User: How does a binder get a grip on a surface that mixes acidic, basic and hydrophobic side chains? My target is the double-stranded RNA-binding (DRBM) domain of ribonuclease 3 from Phocaeicola vulgatus, and my binder is a nanobody.

Target: NFKSKLIEWSQKNRFEVTFELITQSHDQGYNPTFESEVLVEGISGGKGTGYSKKESQQMAARVALGKIKN

Starting nanobody: EVQLVESGGGVVQPGGSLRLSCAASGFTIEYYQLYWYRQAAGIERELIASIGYTGRIRYVDSVKGRFTISRDNSENTMYLQMNSLRAEDTGLYYCTAERTWTLDSPSDDDVDYWGQGTLVTVSS

Predicted complex (target, then binder):
Amino acid sequence: NFKSKLIEWSQKNRFEVTFELITQSHDQGYNPTFESEVLVEGISGGKGTGYSKKESQQMAARVALGKIKN
Amino acid sequence: EVQLVESGGGVVQPGGSLRLSCAASGFTIEYYQLYWYRQAAGIERELIASIGYTGRIRYVDSVKGRFTISRDNSENTMYLQMNSLRAEDTGLYYCTAERTWTLDSPSDDDVDYWGQGTLVTVSS
């Protein structure tokens, strides 16, 4: 679970991590889509999308985790 | 008991203003991400504005420049000032509170609270 991994990382390193829902759209498509952003110490760590808020948060966390490893 | 209660809805003419309130009880909003949604008849709810626990604010394009979101942690309340109202703003307005993790208040909970909604009608 990418969200849990990022939270564990933030606890270990004492960084604040927050998730914010950016959009929840119901477009001409048949499923709503969600876009979330993760902020690390107030700075964007990445964005993600999904068909649920949880999925969009996991995708945002995945992006942020990729940045940390580099 | 945890509640979010919206108030301030009503009937207004186009170009008018309303101020919505979202009062929380049973929890404090300090570590919560707060959102306003609206739902017009026959349409799914749409996110229109958000304010983070650090004060970071976002709006969808259709309300930018007309609506202002704010929060007052000491009054445990979030607000939505709606100006220059249009017929397409008619709908049921909901506030939500999403728990966020912080170093000062760690939690694994994915907790979302929702209000019952307050009706806004803009007569054309």
């Amino acid at each position: 679970n990418f969200k849990s991994k990022l939270i564990e990382w933030s606890q270990k390193n004492r960084f604040e991590v927050t998730f914010e829902l950016i959009t929840q759209s119901h477009d001409q498509g048949y499923n709503p889509t969600f876009e979330s952003e993760v902020l690390v110490e107030g700075i964007s760590g990445g964005k993600g999308t999904g068909y649920s808020k949880k999925e969009s948060q996991q995708m945002a966390a995945r992006v942020a985790l990729g940045k940390i490893k580099n | 008991e945890v509640q979010l209660v919206e108030s301030g809805g009503g009937v207004v003419q186009p170009g008018g203003s309303l101020r919505l309130s979202c009062a929380a009880s049973g929890f404090t909003i300090e570590y919560y991400q707060l959102y306003w949604y609206r739902q017009a008849a026959g349409i799914e709810r749409e996110l229109i504005a958000s304010i983070g626990y650090t004060g970071r604010i976002r709006y969808v394009d259709s309300v930018k420049g007309r609506f202002t979101i704010s929060r007052d942690n000491s009054e445990n309340t979030m607000y939505l000032q709606m100006n220059s109202l249009r017929a397409e703003d008619t709908g049921l307005y909901y506030c939500t509170a999403e728990r966020t993790w912080t170093l000062d208040s760690p939690s694994d909970d994915d907790v979302d609270y929702w209000g019952q909604g307050t009706l806004v009608t803009v007569s054309s």

Advisor: It has to match both shape and charge, since burying a polar group without a partner costs energy. None of these binders has been made or tested; the structures and binding effects are all predictions. Each variant is compared with its parent, the best design so far. Numbering is sequential along each chain, not by an antibody scheme.

User: Should I expect T to I at position 100, with P to T at position 106, to boost the nanobody's binding?

Advisor: No, expect a decline. Both mutations lie in CDR3, the third binding loop. Neither this variant nor the starting design settles into a reliable position on the target, so contacts cannot explain the result.

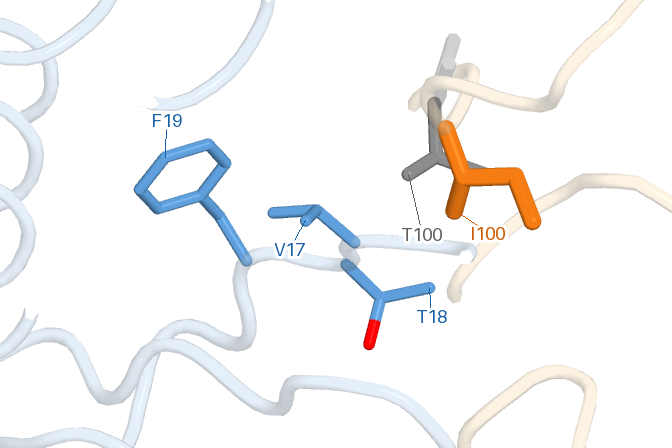
T to I at position 100, with the old side chain gray, the new one orange, and target V17, T18 and F19 blue. Each close-up shows one of several predicted models, with close polar atoms joined by dashes; the text goes by what most predictions agree on, which may be fewer bonds.

User: Does W to Y at position 101, with L to P at position 103, bring about stronger binding than the parent's?

Advisor: Yes, much stronger binding is predicted, and this variant becomes the parent. CDR3 now docks convincingly. Its Y101 rests against target K3, I7 and F19 and forms a backbone-to-backbone hydrogen bond with V17, in a target strand. Its P103 lies against R14 and F15 in a target loop. The smaller aromatic ring may fit better, and proline may stiffen CDR3, but their contributions cannot be separated here.

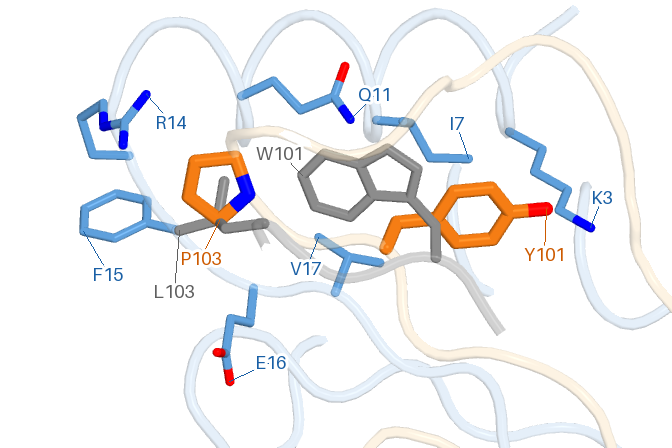
W to Y at position 101 and L to P at position 103, with target K3, I7, R14, F15 and V17.

User: Is Q to V at position 33 a neutral change as far as binding goes?

Advisor: No, it is predicted to be highly detrimental. In the parent, Q33 of CDR1 touches target T18 and hydrogen-bonds to target E20. Valine's side chain cannot make that bond, and the variant has no dependable docking arrangement, so this parent may rely on it.

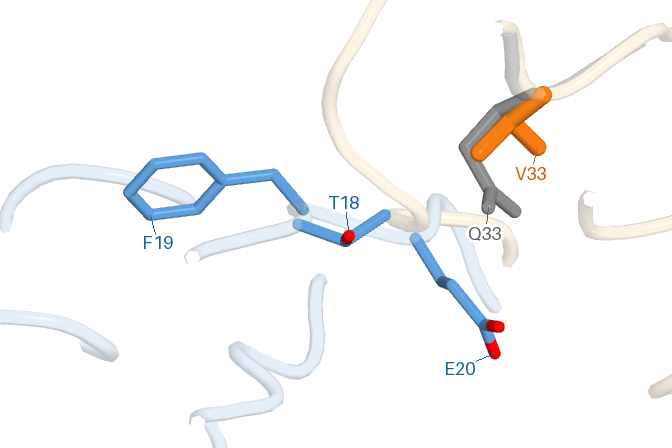
Q to V at position 33, overlaid on the parent's pose beside target T18, F19 and E20.

User: Hypothetically, would combining Q to V at position 33, Y to H at position 53 and T to I at position 100 make binding worse or better?

Advisor: Better, as modelled, and all three carry forward. The binder's V33 now leans on target E20, and H53 in CDR2 keeps the hydrogen bond that tyrosine makes to target E16. Its I100 gives up threonine's hydrogen bond to target T18 but stays in contact. No single mutation can take the credit, though the effect of valine at 33 evidently depends on its company.

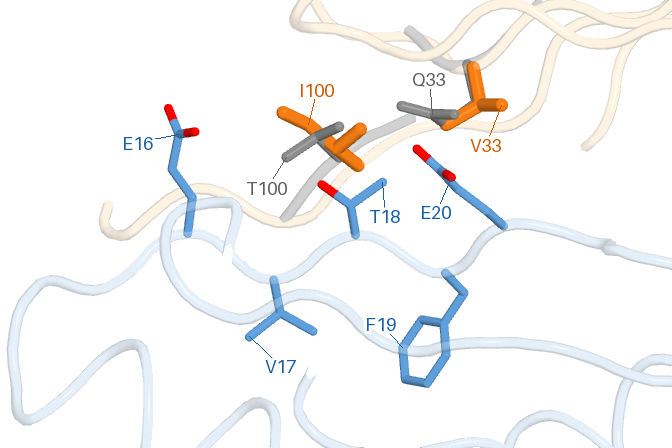
Q to V at position 33 and T to I at position 100, with target E16 through E20.

User: Tell me whether P to R at position 103 leaves binding better or worse than the parent's.

Advisor: Far worse, by prediction. Proline touches target R14 and F15, whereas arginine keeps only R14. Two salt bridges also disappear, from binder D104 to target R14 and from binder R58 to target E20. A flexible, positive side chain probably suits this spot less than a compact ring does.

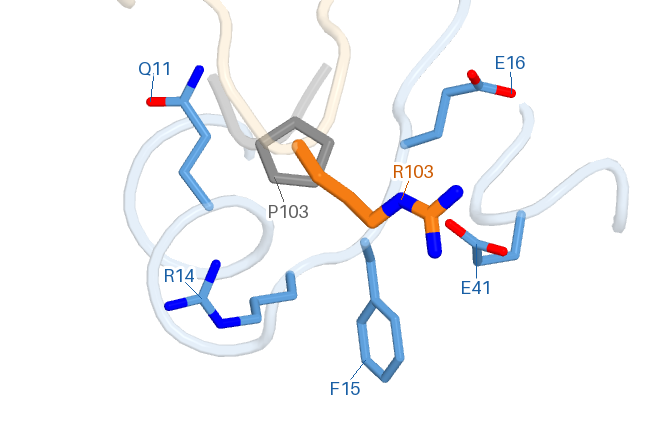
P to R at position 103, with target Q11, R14, F15 and E16.

User: Does the variant with P to R at position 103 and S to D at position 105 lose affinity?

Advisor: Yes, a large loss is predicted. The binder's R103 sits near the like charge of target R14, which loses its bridge to binder D104. Serine at 105 hydrogen-bonds to target Q11 through backbone and side chain, while aspartate finds no lasting partner. The backbone bond from binder T102 to Q11 goes too, and new contacts from binder R56 and Y101 apparently fail to compensate.

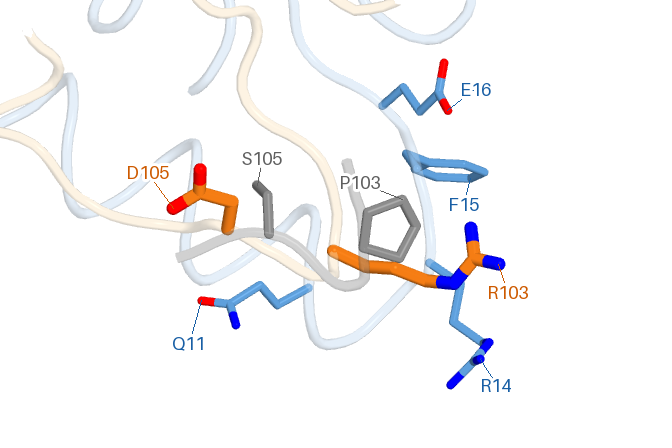
P to R at position 103 and S to D at position 105, with target Q11, R14 and F15.

User: Should I expect a boost from Y to L at position 101 with S to R at position 107?

Advisor: No, expect a steep decline. Leucine keeps the backbone bond to target V17 and contact with I7 and F19, but misses K3. Serine at 107 grazes target I7 and Q11, whereas arginine holds on to nothing. Binder T102 and S105 both lose their backbone bonds to Q11, suggesting a shifted loop, although binder D108 gains a salt bridge to target K3.

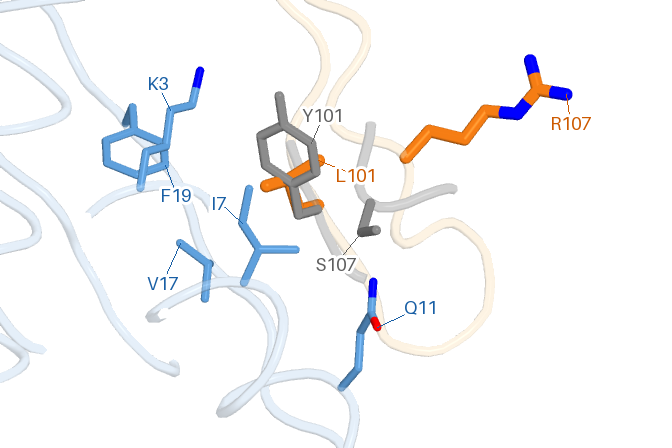
Y to L at position 101 and S to R at position 107, with target K3, I7, Q11 and F19.

User: Do P to R at position 103, D to Y at position 104 and D to E at position 109 together strengthen binding?

Advisor: No, predicted binding weakens. Arginine again brings positive charge near target R14 and gives up F15. Tyrosine at 104 trades the salt bridge with R14 for a glancing touch on target Q11. Position 109 makes no lasting contact with either acid in place.

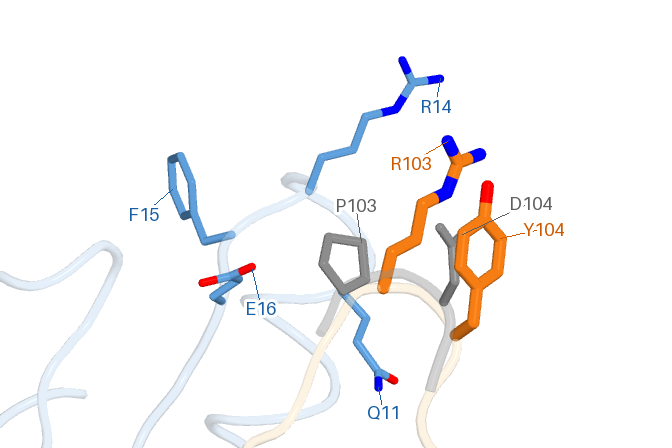
P to R at position 103 and D to Y at position 104, with target Q11, R14 and F15.

User: Is D to E at position 112 neutral for binding?

Advisor: No, it is predicted to be beneficial, and this variant becomes the parent. Either acid at this CDR3 position forms a salt bridge with target K53. Glutamate's extra methylene may let the charges meet more comfortably. Elsewhere, binder R56 gains contact with target L39, which could also contribute.

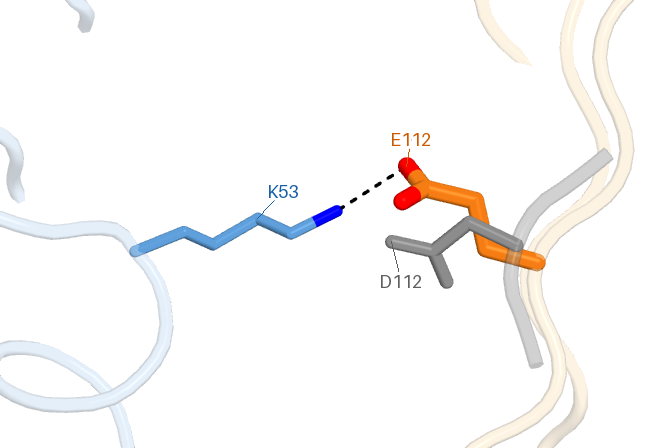
D to E at position 112, with target K53.

User: Would R to T at position 58 make this a worse binder or a better one?

Advisor: Much worse, according to the predictions. Both side chains touch target I22 from CDR2, so that contact alone explains little. The losses lie elsewhere: binder E44 leaves target H26, binder R56 leaves target L39, and binder H53 loses its bond to target E16. The long arginine may help hold the nanobody's overall orientation.

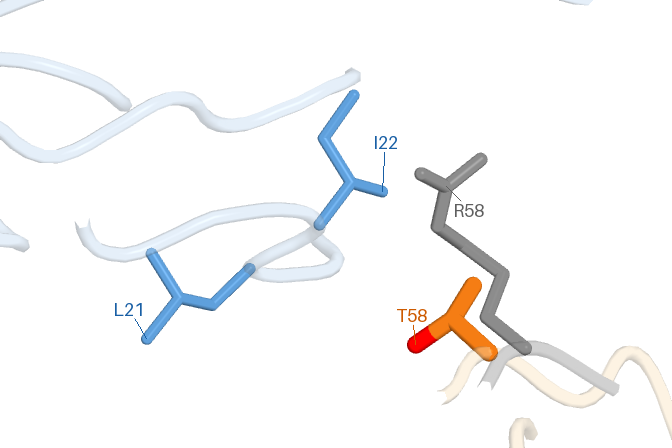
R to T at position 58, with target L21 and I22.

User: Tell me whether I to V at position 100, with P to T at position 106, leaves binding better or worse.

Advisor: Worse, as computed. Valine still meets target T18, though with one carbon fewer. Proline's faint contact with target Q11 vanishes with threonine, as does the backbone bond from binder T102 to Q11. Thinner packing or a looser loop could be responsible.

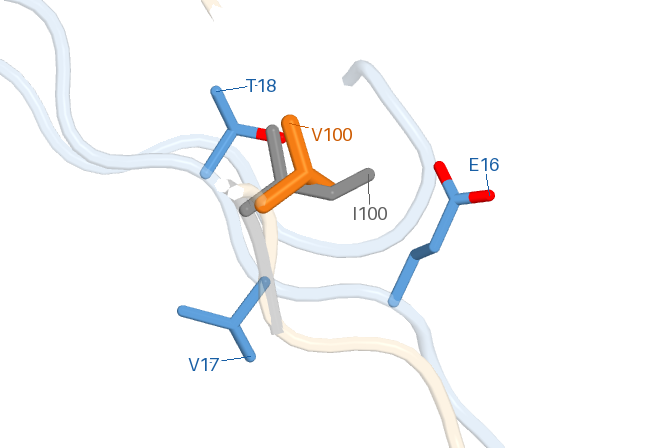
I to V at position 100, with target E16, V17 and T18.

User: Does the variant with I to W at position 100 lose affinity?

Advisor: Yes, predicted affinity falls sharply. Tryptophan keeps contact with target T18 and spreads onto E16. Binder H53 loses its hydrogen bond to E16 and lies against T18 instead. The bulky ring seems to gain surface at the expense of a neighbor's polar interaction.

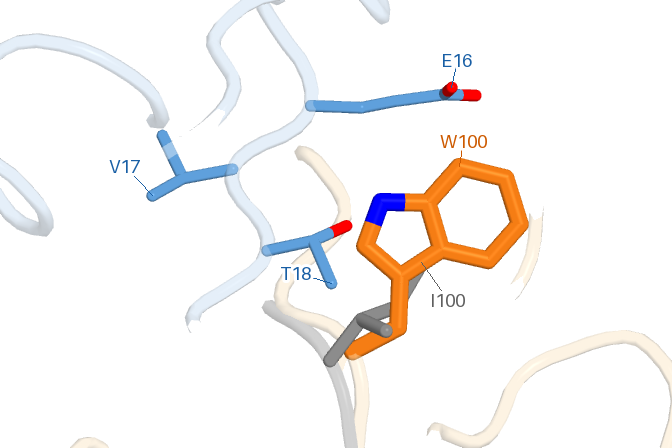
I to W at position 100, with target E16, V17 and T18.

User: Should I expect R to Y at position 58, I to D at position 100 and P to E at position 103 to boost binding?

Advisor: No, expect a large decline. In the parent, these positions touch target I22, T18, and the R14 and F15 pair, respectively. The variant cannot be placed reliably. Putting charges at two nonpolar contact positions may be costly, but no one mutation can be blamed.

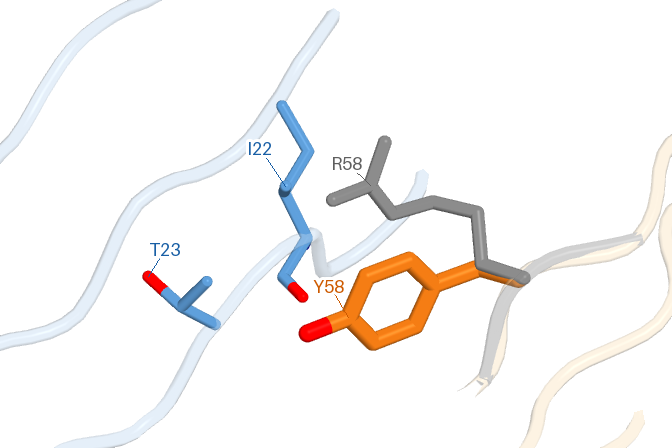
R to Y at position 58, overlaid on the parent's pose beside target I22 and T23.

User: Does P to R at position 103 bring about stronger binding now that the parent carries E112?

Advisor: No, modelled binding weakens. Arginine again keeps target R14 and loses F15, this time with the surrounding salt bridges intact. That points to the F15 contact, or proline's rigidity, as valuable in itself.

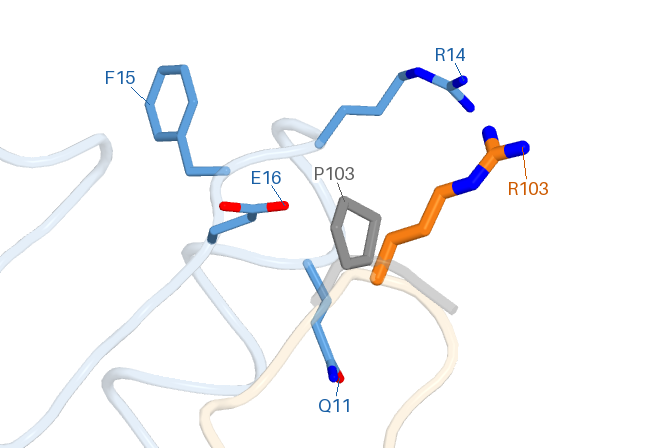
P to R at position 103, with target Q11, R14, F15 and E16.

User: Is P to E at position 103 a neutral change?

Advisor: No, it is predicted to be detrimental. Glutamate touches target R14 without forming a salt bridge and misses F15, while binder D104 loses its own bridge to R14. Since both charges fare worse than proline, repulsion alone is unlikely to explain this position's preference.

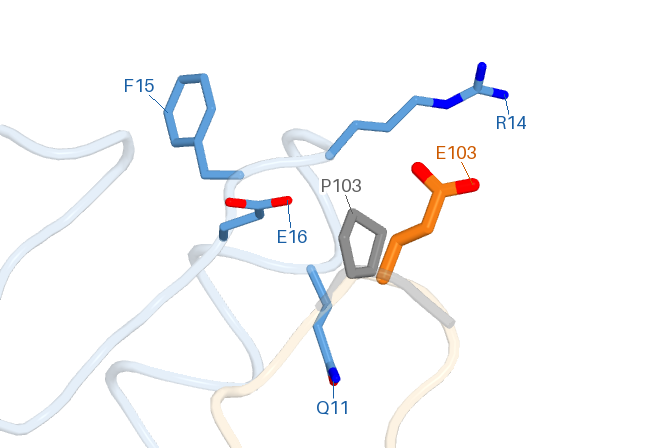
P to E at position 103, with target Q11, R14, F15 and E16.

User: Hypothetically, would Y to M at position 101 make binding worse or better?

Advisor: Far worse, as predicted. Methionine retains target I7 and the backbone bond to V17, but loses K3 and F19. As in the leucine variant, binder T102 and S105 lose their backbone bonds to target Q11. Tyrosine's broad, flat ring probably both spans this patch and positions the loop that follows.

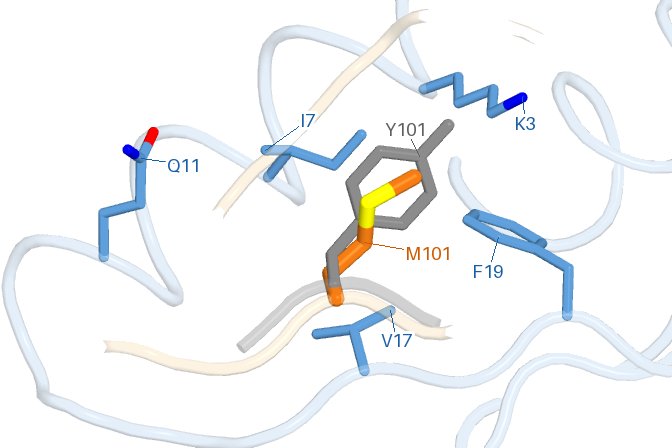
Y to M at position 101, with target K3, I7, Q11, V17 and F19.

User: Tell me how V to P at position 33, with P to R at position 103, compares with the parent.

Advisor: It is expected to bind far worse. Proline at 33 touches target E20 as valine does, while arginine gives up target F15 and sits near the positive R14. Binder H53 exchanges its bond to target E16 for contacts with T18 and E20, and binder R56 leaves target L39, suggesting that CDR2 shifts as well.

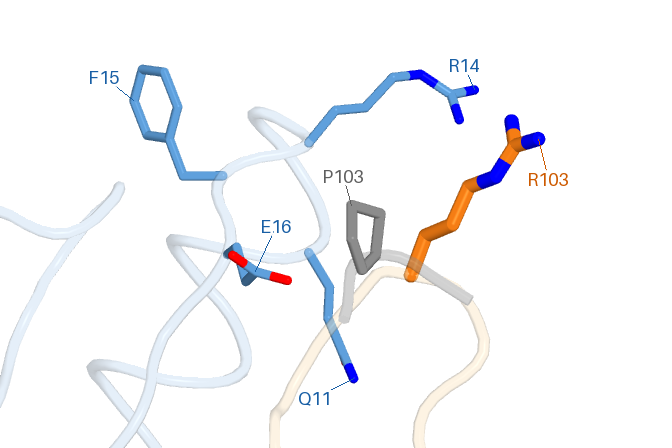
P to R at position 103, with target Q11, R14, F15 and E16.

User: Does the variant with E to R at position 112 lose affinity?

Advisor: Yes, the computed loss is large. The salt bridge to target K53 gives way to two positive charges close together, and binder T102 loses its backbone bond to target Q11. Alongside the aspartate comparison, this suggests that negative charge matters most here, with reach as a refinement.

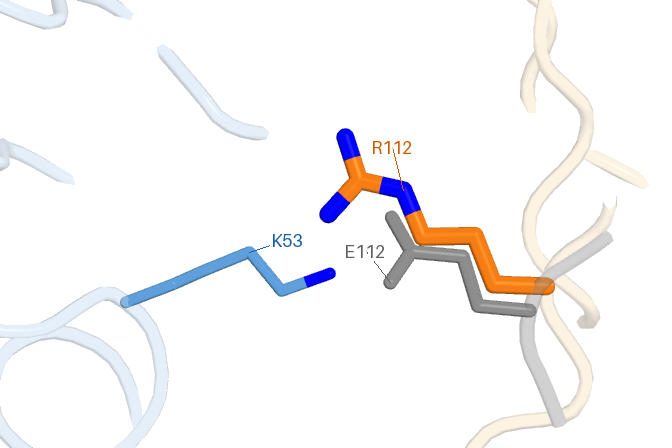
E to R at position 112, with target K53.

User: Should I expect a boost from I to V at position 100, P to L at position 103 and S to D at position 107?

Advisor: No, expect a sharp decline. Valine keeps target T18, while leucine touches target Q11 and R14 but misses F15. Serine at 107 rests on target I7 in this parent, whereas aspartate only brushes Q11. The bridge from binder D104 to target R14 also breaks. The causes are entangled, but hydrophobicity alone does not seem to reproduce proline's fit.

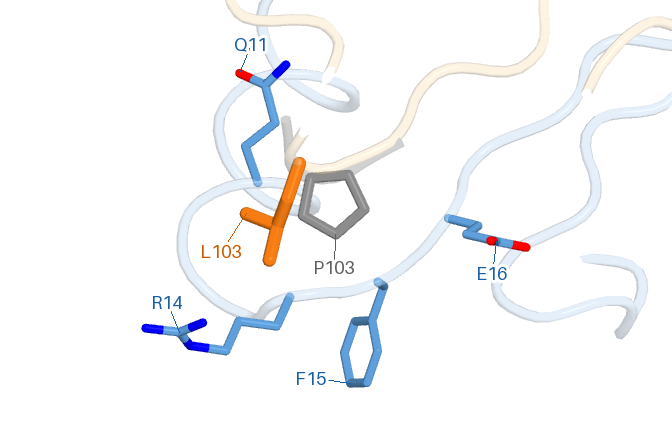
P to L at position 103, with target Q11, R14, F15 and E16.

User: Which design comes out best, and what does this target want from a binder?

Advisor: The best is the parent carrying V33, H53, I100, Y101, P103 and E112. It has a confidently modelled interface and is predicted to bind far better than the starting nanobody.

Its sequence: EVQLVESGGGVVQPGGSLRLSCAASGFTIEYYVLYWYRQAAGIERELIASIGHTGRIRYVDSVKGRFTISRDNSENTMYLQMNSLRAEDTGLYYCTAERIYTPDSPSDDDVEYWGQGTLVTVSS

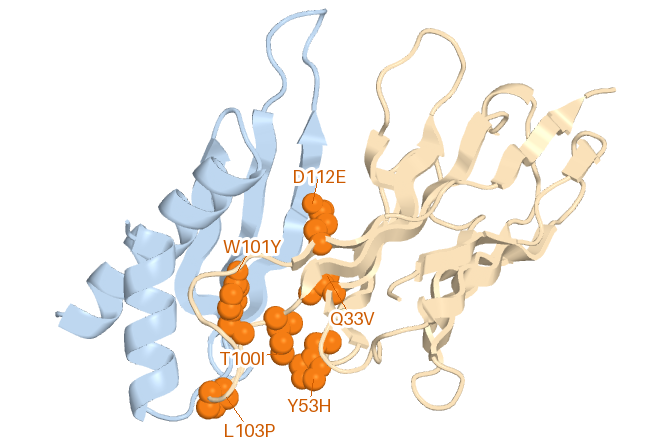
The whole final complex, with the target pale blue, the binder pale orange, and side chains that differ from the start as orange spheres.

The predictions favor an interface built around CDR3. They prefer tyrosine at 101, spanning target K3, I7 and F19 while its backbone pairs with V17, and proline at 103 against target R14 and F15. A medium-sized side chain such as isoleucine suits position 100, over target T18, and the backbone bonds from binder T102 and S105 to target Q11 appear worth preserving.

Around that core, they favor acids facing the target's basic residues: binder E112 and E98 pair with K53, D104 with R14, and D110 with K3. In CDR2, they prefer arginine to threonine at 58, beside target I22, while binder H53 bonds to target E16 and binder R56 pairs with target E20 and E37.

They disfavor positive charge at 112, either charge in place of proline at 103, a flexible nonaromatic side chain at 101, and tryptophan's bulk at 100. Valine at 33 is favored only together with the mutations at 53 and 100, so a mutation has to be judged in the design that carries it.